# Nanobody variants against a cyclophilin-like protein

The target was the cyclophilin-like domain-containing protein of Sphingomonas oleivorans.

Target sequence: MTMNIIVDGTPVKAVLEDNPTSRDFVALLPMTVQFEDFAGREKISHLAPRRLSTEGRTTDYAANVWDITYYVPWGNIAIFYKGYEPSRDLIKMGRIVSGQQALMRSGSFSARIERAD

Starting nanobody, numbered sequentially: QVQLVESGGGSVQAGGSLRLSCAASGSTSSIETMAWFRQAPGKGREGVAVISDRTYVLDAVKGRFTISQDNAKNTLYLQMNSLKPEDTAMYYCAAVLYDDDVSGSGTDDYYKYWGQGTQVTVSS

In silico complex, binder last:
Amino acid sequence: MTMNIIVDGTPVKAVLEDNPTSRDFVALLPMTVQFEDFAGREKISHLAPRRLSTEGRTTDYAANVWDITYYVPWGNIAIFYKGYEPSRDLIKMGRIVSGQQALMRSGSFSARIERAD
Amino acid sequence: QVQLVESGGGSVQAGGSLRLSCAASGSTSSIETMAWFRQAPGKGREGVAVISDRTYVLDAVKGRFTISQDNAKNTLYLQMNSLKPEDTAMYYCAAVLYDDDVSGSGTDDYYKYWGQGTQVTVSS
């Protein structure tokens, strides 16, 4: 599964895992979301009131740089641009494969997310 | 099994402060994550703040509400400052344990344990 995150017309390309969380997310597409910076390490977007499946959640997953994840306790998307320590609260949804520089904007920004495959 | 009891709710005028407490009892050494939720009349339940390996707070209350935890006493707190009429709601404490099987849980049942709630009413 592949998707585009479009920031001011610039596509950021991502490949998604085939898991229950990613399938739930793809079922919501296309959508427009707000991203904001969190802790100088990740870009987050709140999905509330929508929540994704947590089936298949594993322990001790450590997010790699440019992983796309779901943070279960709050129900938000988190895209890491710095590494993160192991957490049972994150589910890997996929990763950015190109165009990631478009996400490195200061402040809050809007993006369109749509299926690409 | 854990039991959660909220306290500290009440009525205040706009601009006032309240501090909510949630006392956990039972298998409290197994608690992984605790959070505050609220539900206003005629609205769905919404997350207010969560504390785990990170802290998240609802955008509408950022800078006004602070979540904290006393691990020795297994007590969760919500410090609520600069209260507004739109903060009027029933406030709930919620928890999940390390031993809970969350693999295979649906999207709306991650938190397994809930208190009965404490009312917060903010008048103009």

All structures and outcomes described here came from computation, with no experimental measurement.

## 1. V50→T and Y110→V

The variant combining V50→T in CDR2 and Y110→V in CDR3 ranked worse than the starting design, which remained the reference. Binder V50 had rested against target W74, and binder Y110 against target V72 and P73. Added polarity or lost bulk could have weakened this nonpolar contact, but the variant could not be placed reliably and neither replacement was isolated.

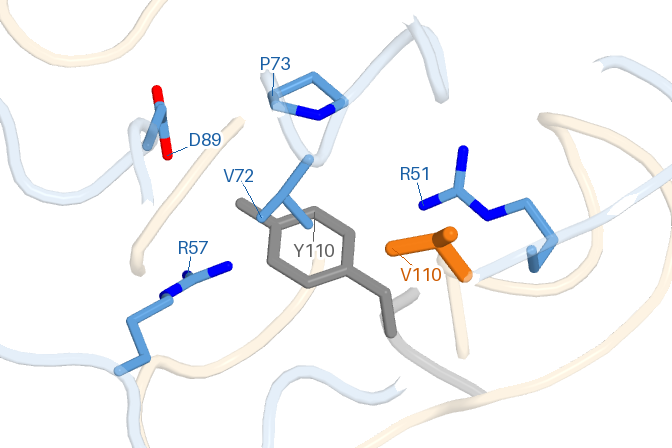
Y110→V near target V72, P73 and D89, with the old side chain gray, the new one orange and target residues blue. In every panel, a dashed line is a polar contact in that particular model; a bond that most other predictions lack is treated as absent in the text.

## 2. V57→Y and V102→Y

Together, V57→Y in CDR2 and V102→Y in CDR3 were predicted to be harmless, with no clear gain, and were not kept. Binder position 57 only grazed target W74 either way. Binder Y102 lay against target T54 and R57 and hydrogen-bonded to the latter, but lacked the valine's backbone hydrogen bond to T54, possibly an even trade.

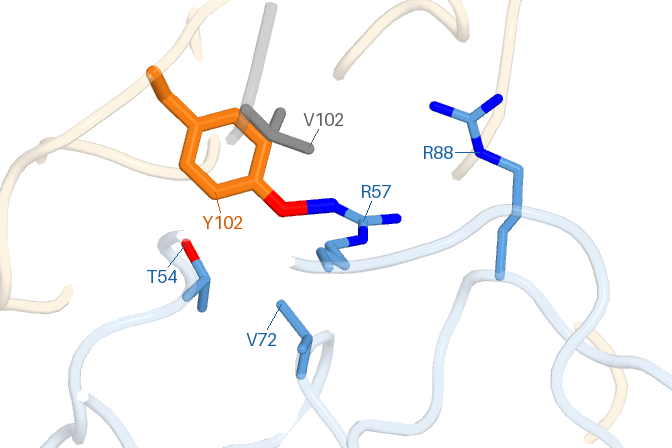
V102→Y near target T54 and R57.

## 3. R54→S

R54→S in CDR2 was predicted to impair binding and was dropped. The binder's arginine had formed a salt bridge with target E42, hydrogen-bonded to target Y84 and leaned on target F38 and Y71. Serine probably lacked the reach and charge to do the same, although the model found no dependable pose for it.

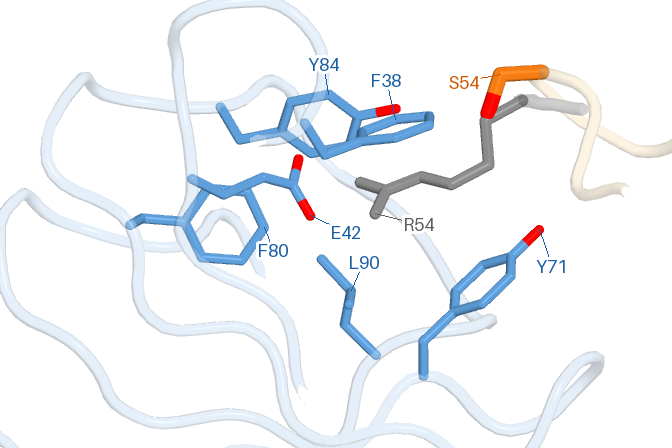
R54→S, laid onto the earlier design's pose, near target F38, E42, Y71 and Y84.

## 4. E32→R and Y98→D

With E32→R in CDR1 and Y98→D in CDR3, the nanobody was more likely to bind, by the model, and became the new reference. Binder E32 had paired with target R57 and R88 but sat close to the like charge of target D89. The incoming R32 bridged to D89 and still lay against R88, despite their shared positive charge. Binder D98 formed a salt bridge with R88 in place of the tyrosine's packing and backbone hydrogen bond. The pair thus offered a partner to both neighboring target charges, which may explain the gain, though neither replacement was tried alone.

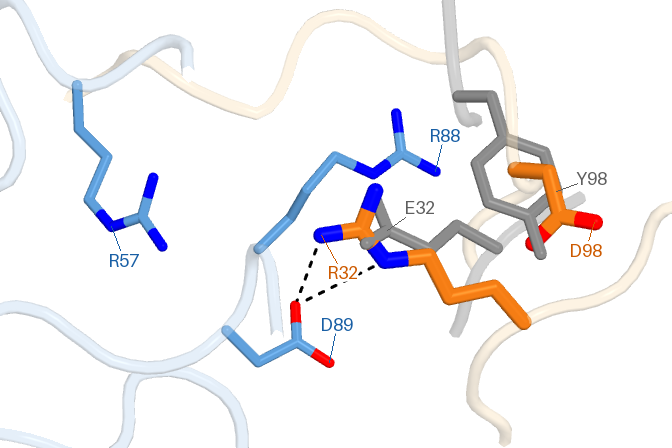
E32→R and Y98→D near target R57, R88 and D89.

## 5. Y110→L

The calculation disfavored Y110→L in CDR3, so the reference stood. Leucine still met target V72 and P73 but lost the tyrosine's packing and hydrogen bond with target D89. Its shorter, nonaromatic side chain apparently covered this surface less well.

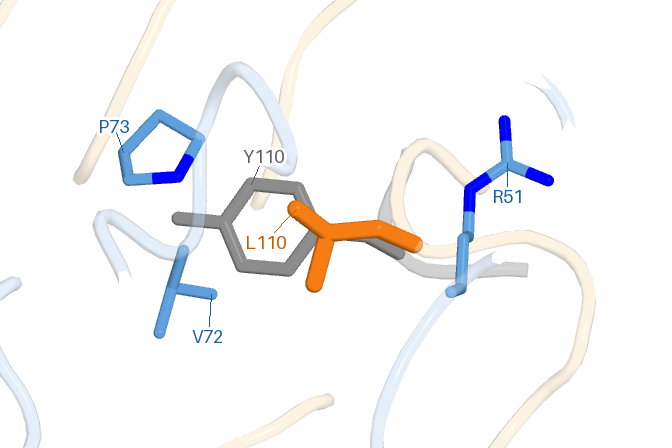
Y110→L near target R51, V72 and P73, with the old binder laid onto the new pose.

## 6. G106→V

G106→V in CDR3 was predicted to be harmful and was discarded. Valine pressed against target R51 and L52, which glycine had only brushed, while binder Y110 lost its hydrogen bond to target D89. The extra contact did not pay, perhaps because a branched residue restricted the binder's loop.

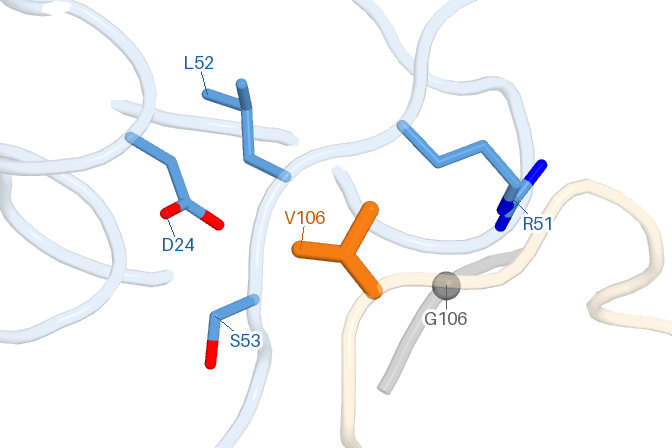
G106→V near target R51 and L52.

## 7. S103→D

S103→D in CDR3 ranked about level with the reference and was not adopted. Serine had hardly reached target T54, and aspartate only skimmed T54 and E55. Hydrogen bonds from binder G104 to target T54 and from binder Y110 to target D89 disappeared, suggesting that neither was decisive.

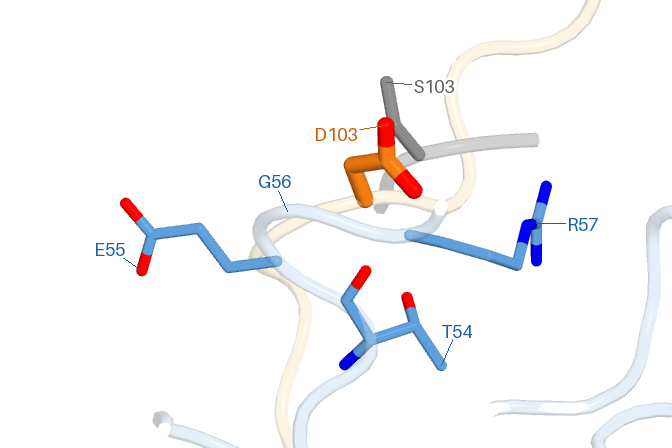
S103→D near target T54 and E55.

## 8. Y56→D

Y56→D in CDR2 made the nanobody less likely to bind, by the model, and was rejected. The tyrosine had spanned target F38, I44, Y71 and N76 on the strands, along with W74 in a loop. Aspartate kept only the W74 contact, and its charge seemed poorly suited to such a hydrophobic patch.

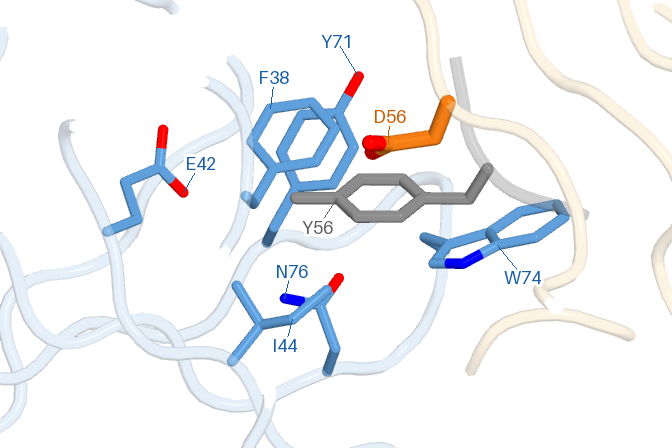
Y56→D near target F38, I44, Y71, W74 and N76.

## 9. Y56→T

Y56→T also ranked worse, leaving the reference unchanged. Threonine likewise reached only target W74. Because a neutral residue gave up the same contacts as aspartate, loss of the large ring was a likelier common cause than charge.

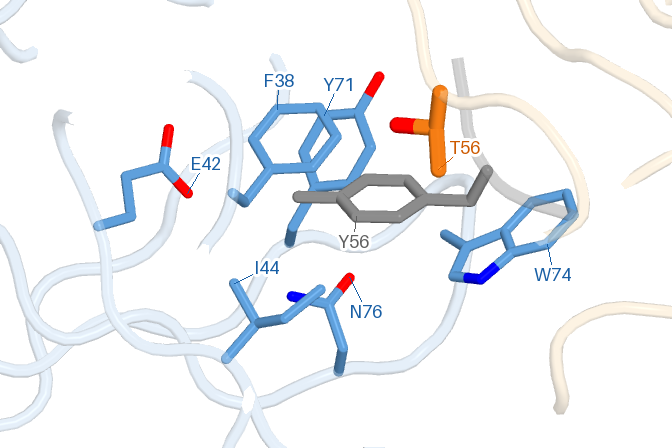
Y56→T near target F38, I44, Y71, W74 and N76.

## 10. D53→S

D53→S in CDR2 was disfavored by the calculation and set aside. The binder's aspartate had hydrogen-bonded to target Y71, whereas serine made only glancing contact with target Y71, Y84 and S87. That bond apparently mattered more than relief from the nearby negative charge of target D89.

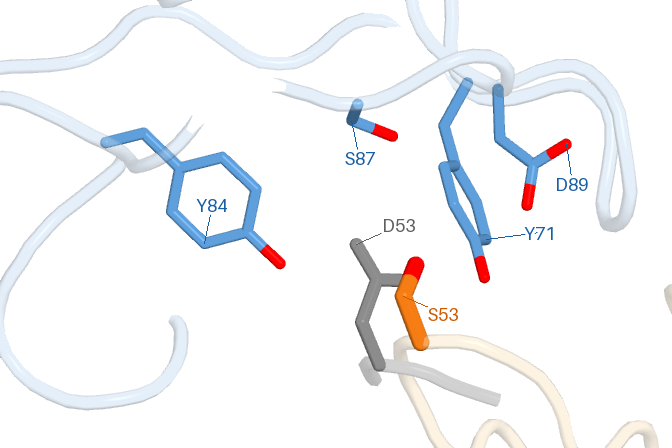
D53→S near target Y71, Y84, S87 and D89.

## 11. V50→F and R54→F

The CDR2 replacements V50→F and R54→F were predicted to impair binding severely and were not retained. In the reference, binder V50 fitted against target P73 and W74, while binder R54 bridged to target E42 amid target F38, Y71, F80 and Y84. Phenylalanine might have crowded the first site and could not supply the charge at the second. No trustworthy pose emerged, and the blame could not be divided.

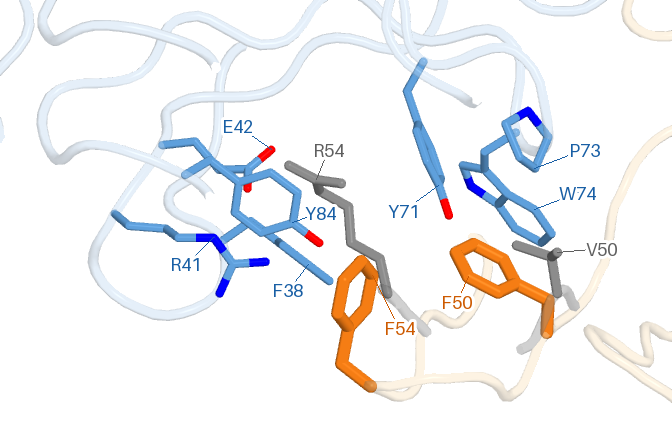
R54→F and V50→F near target F38, E42, Y71, P73 and W74.

## 12. T107→D

T107→D in CDR3 was predicted to improve binding, and this variant became the reference. Threonine had sat loosely beside target R51, Y70, V72, P73 and G75. Aspartate formed a salt bridge with R51, the most plausible source of the gain, since this replacement was made alone.

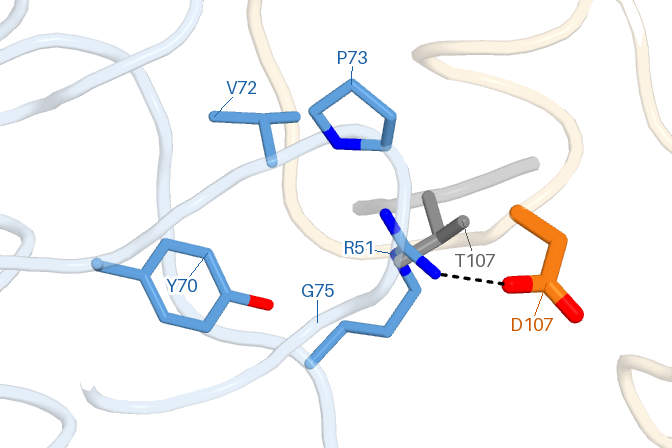
T107→D near target R51, V72 and P73.

## 13. R32→D and D107→E

The variant with R32→D in CDR1 and D107→E in CDR3 ranked worse, so R32 and D107 stayed. Binder D32 took over the salt bridge to target R88 from binder D98, but faced target D89 with a like charge and lost the arginine's hydrogen bond to the R88 backbone. Binder E107, one carbon longer than aspartate, no longer bridged to target R51. Either change could have caused the decline.

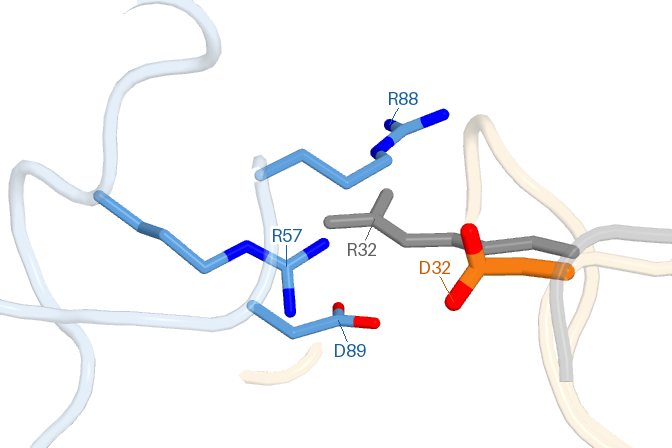
R32→D near target R57, R88 and D89.

## 14. D100→T and S105→G

The CDR3 pair D100→T and S105→G was predicted to be helpful and was carried forward as the reference. Binder D100 had lacked a stable contact, whereas T100 hydrogen-bonded through its backbone to target R57. Binder G105 formed a main-chain hydrogen bond with the backbone of target R51, which serine had scarcely touched. The binder's unchanged D101 also gained a salt bridge to target R57 and a hydrogen bond to target T54. The loop seemed to settle better against the target, though neither replacement could be credited alone.

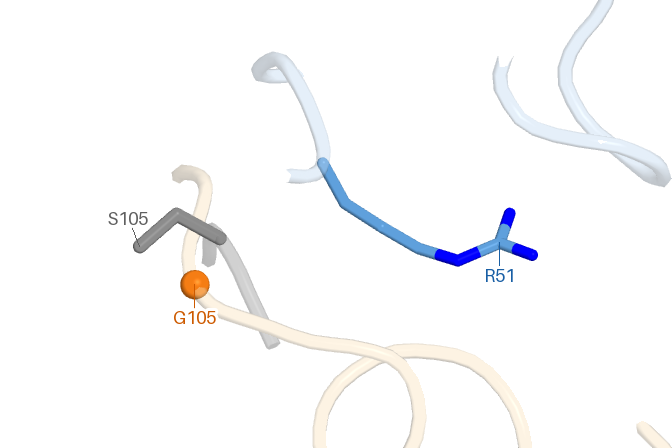
S105→G near target R51, with the old binder laid onto the new pose.

## 15. G104→N

By the model, G104→N in CDR3 made binding less likely, and glycine was kept. Asparagine packed against D24 in a target helix, which glycine had only approached. However, binder D101 and V102 lost hydrogen bonds to target T54 and S53, respectively, suggesting that the added side chain disturbed the loop's fit.

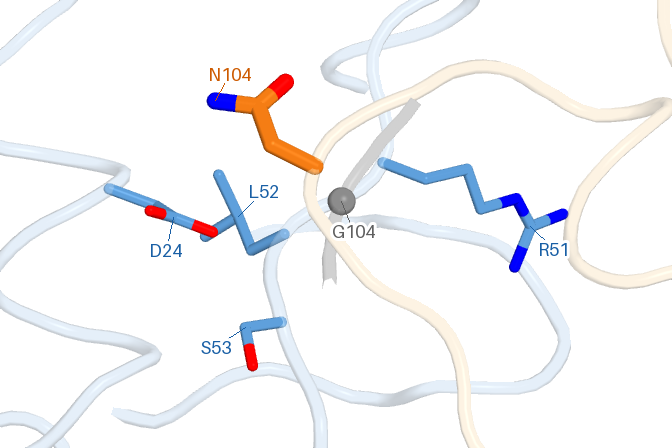
G104→N near target D24, R51, L52 and S53.

## 16. V57→I and G105→L

V57→I in CDR2 with G105→L in CDR3 was strongly disfavored by the calculation, and the reference held. Binder position 57 remained at the fringe of target W74. Binder L105 lost the backbone pairing with target R51 and made only faint contact with target P49, R50 and R51, while binder D101 lost its bond to target T54. These changes pointed toward the leucine, although it was not tested separately.

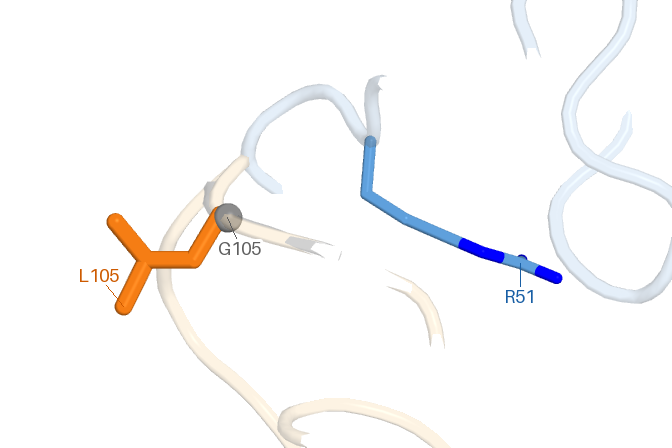
G105→L near target R51.

## 17. D53→L and Y111→L

The variant carrying D53→L in CDR2 and Y111→L in CDR3 ranked far worse and was not kept. Binder D53 had hydrogen-bonded to target Y71 and S87, and binder Y111 to the backbone of target P73. Leucine side chains could make none of these bonds, a possible explanation, but the pose was too uncertain to interpret and the two effects were not separated.

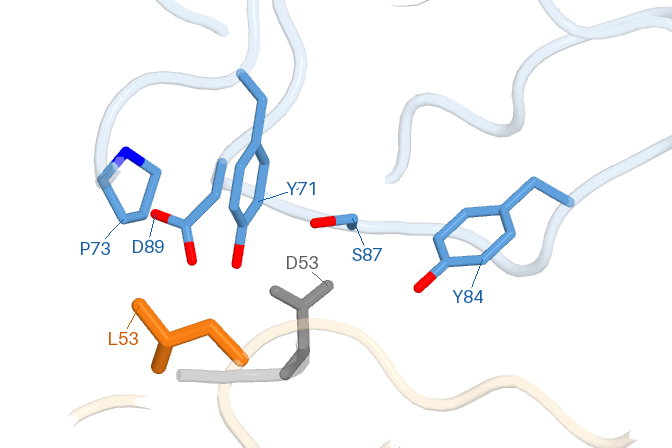
D53→L near target Y71, Y84, S87 and D89.

## Final design and target preferences

The best design was variant 14, carrying E32→R, Y98→D, D100→T, S105→G and T107→D. It ranked far better than the start, and its predicted interface was moderately confident.

Final sequence: QVQLVESGGGSVQAGGSLRLSCAASGSTSSIRTMAWFRQAPGKGREGVAVISDRTYVLDAVKGRFTISQDNAKNTLYLQMNSLKPEDTAMYYCAAVLDDTDVSGGGDDDYYKYWGQGTQVTVSS

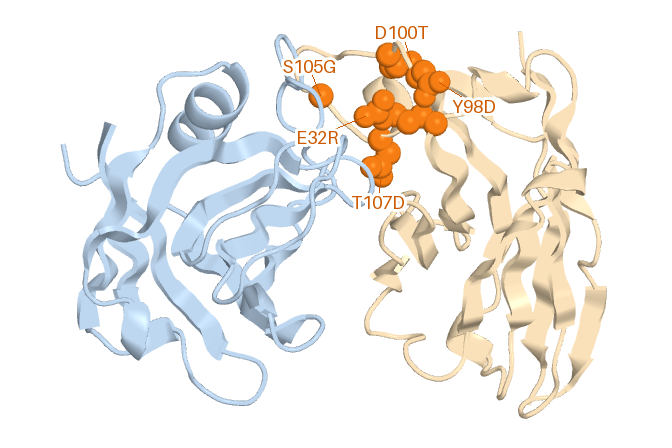
The final complex, with the target pale blue, the binder pale orange and side chains that differ from the start as orange spheres.

In CDR2, the predictions favored a large aromatic at binder position 56 over target F38, I44, Y71 and W74, arginine at 54 facing target E42, and aspartate at 53 bonding to target Y71. Shorter side chains ranked worse at all three. Tyrosine was preferred at binder 110, beside target V72. The support for binder V50 and Y111 near target P73 came only from paired replacements.

Around the target's charged loops, the calculation favored aspartate at binder 107 for target R51, and binder R32 together with D98 for target D89 and R88, although the D98 bridge was not evident in the final model. It also favored binder T100 with G105, in a CDR3 that ran along target R51 to R57 using backbone hydrogen bonds and the D101 salt bridge. The predictions argued against adding bulk at binder 104 to 106, where glycines ranked best even when larger residues made new contacts.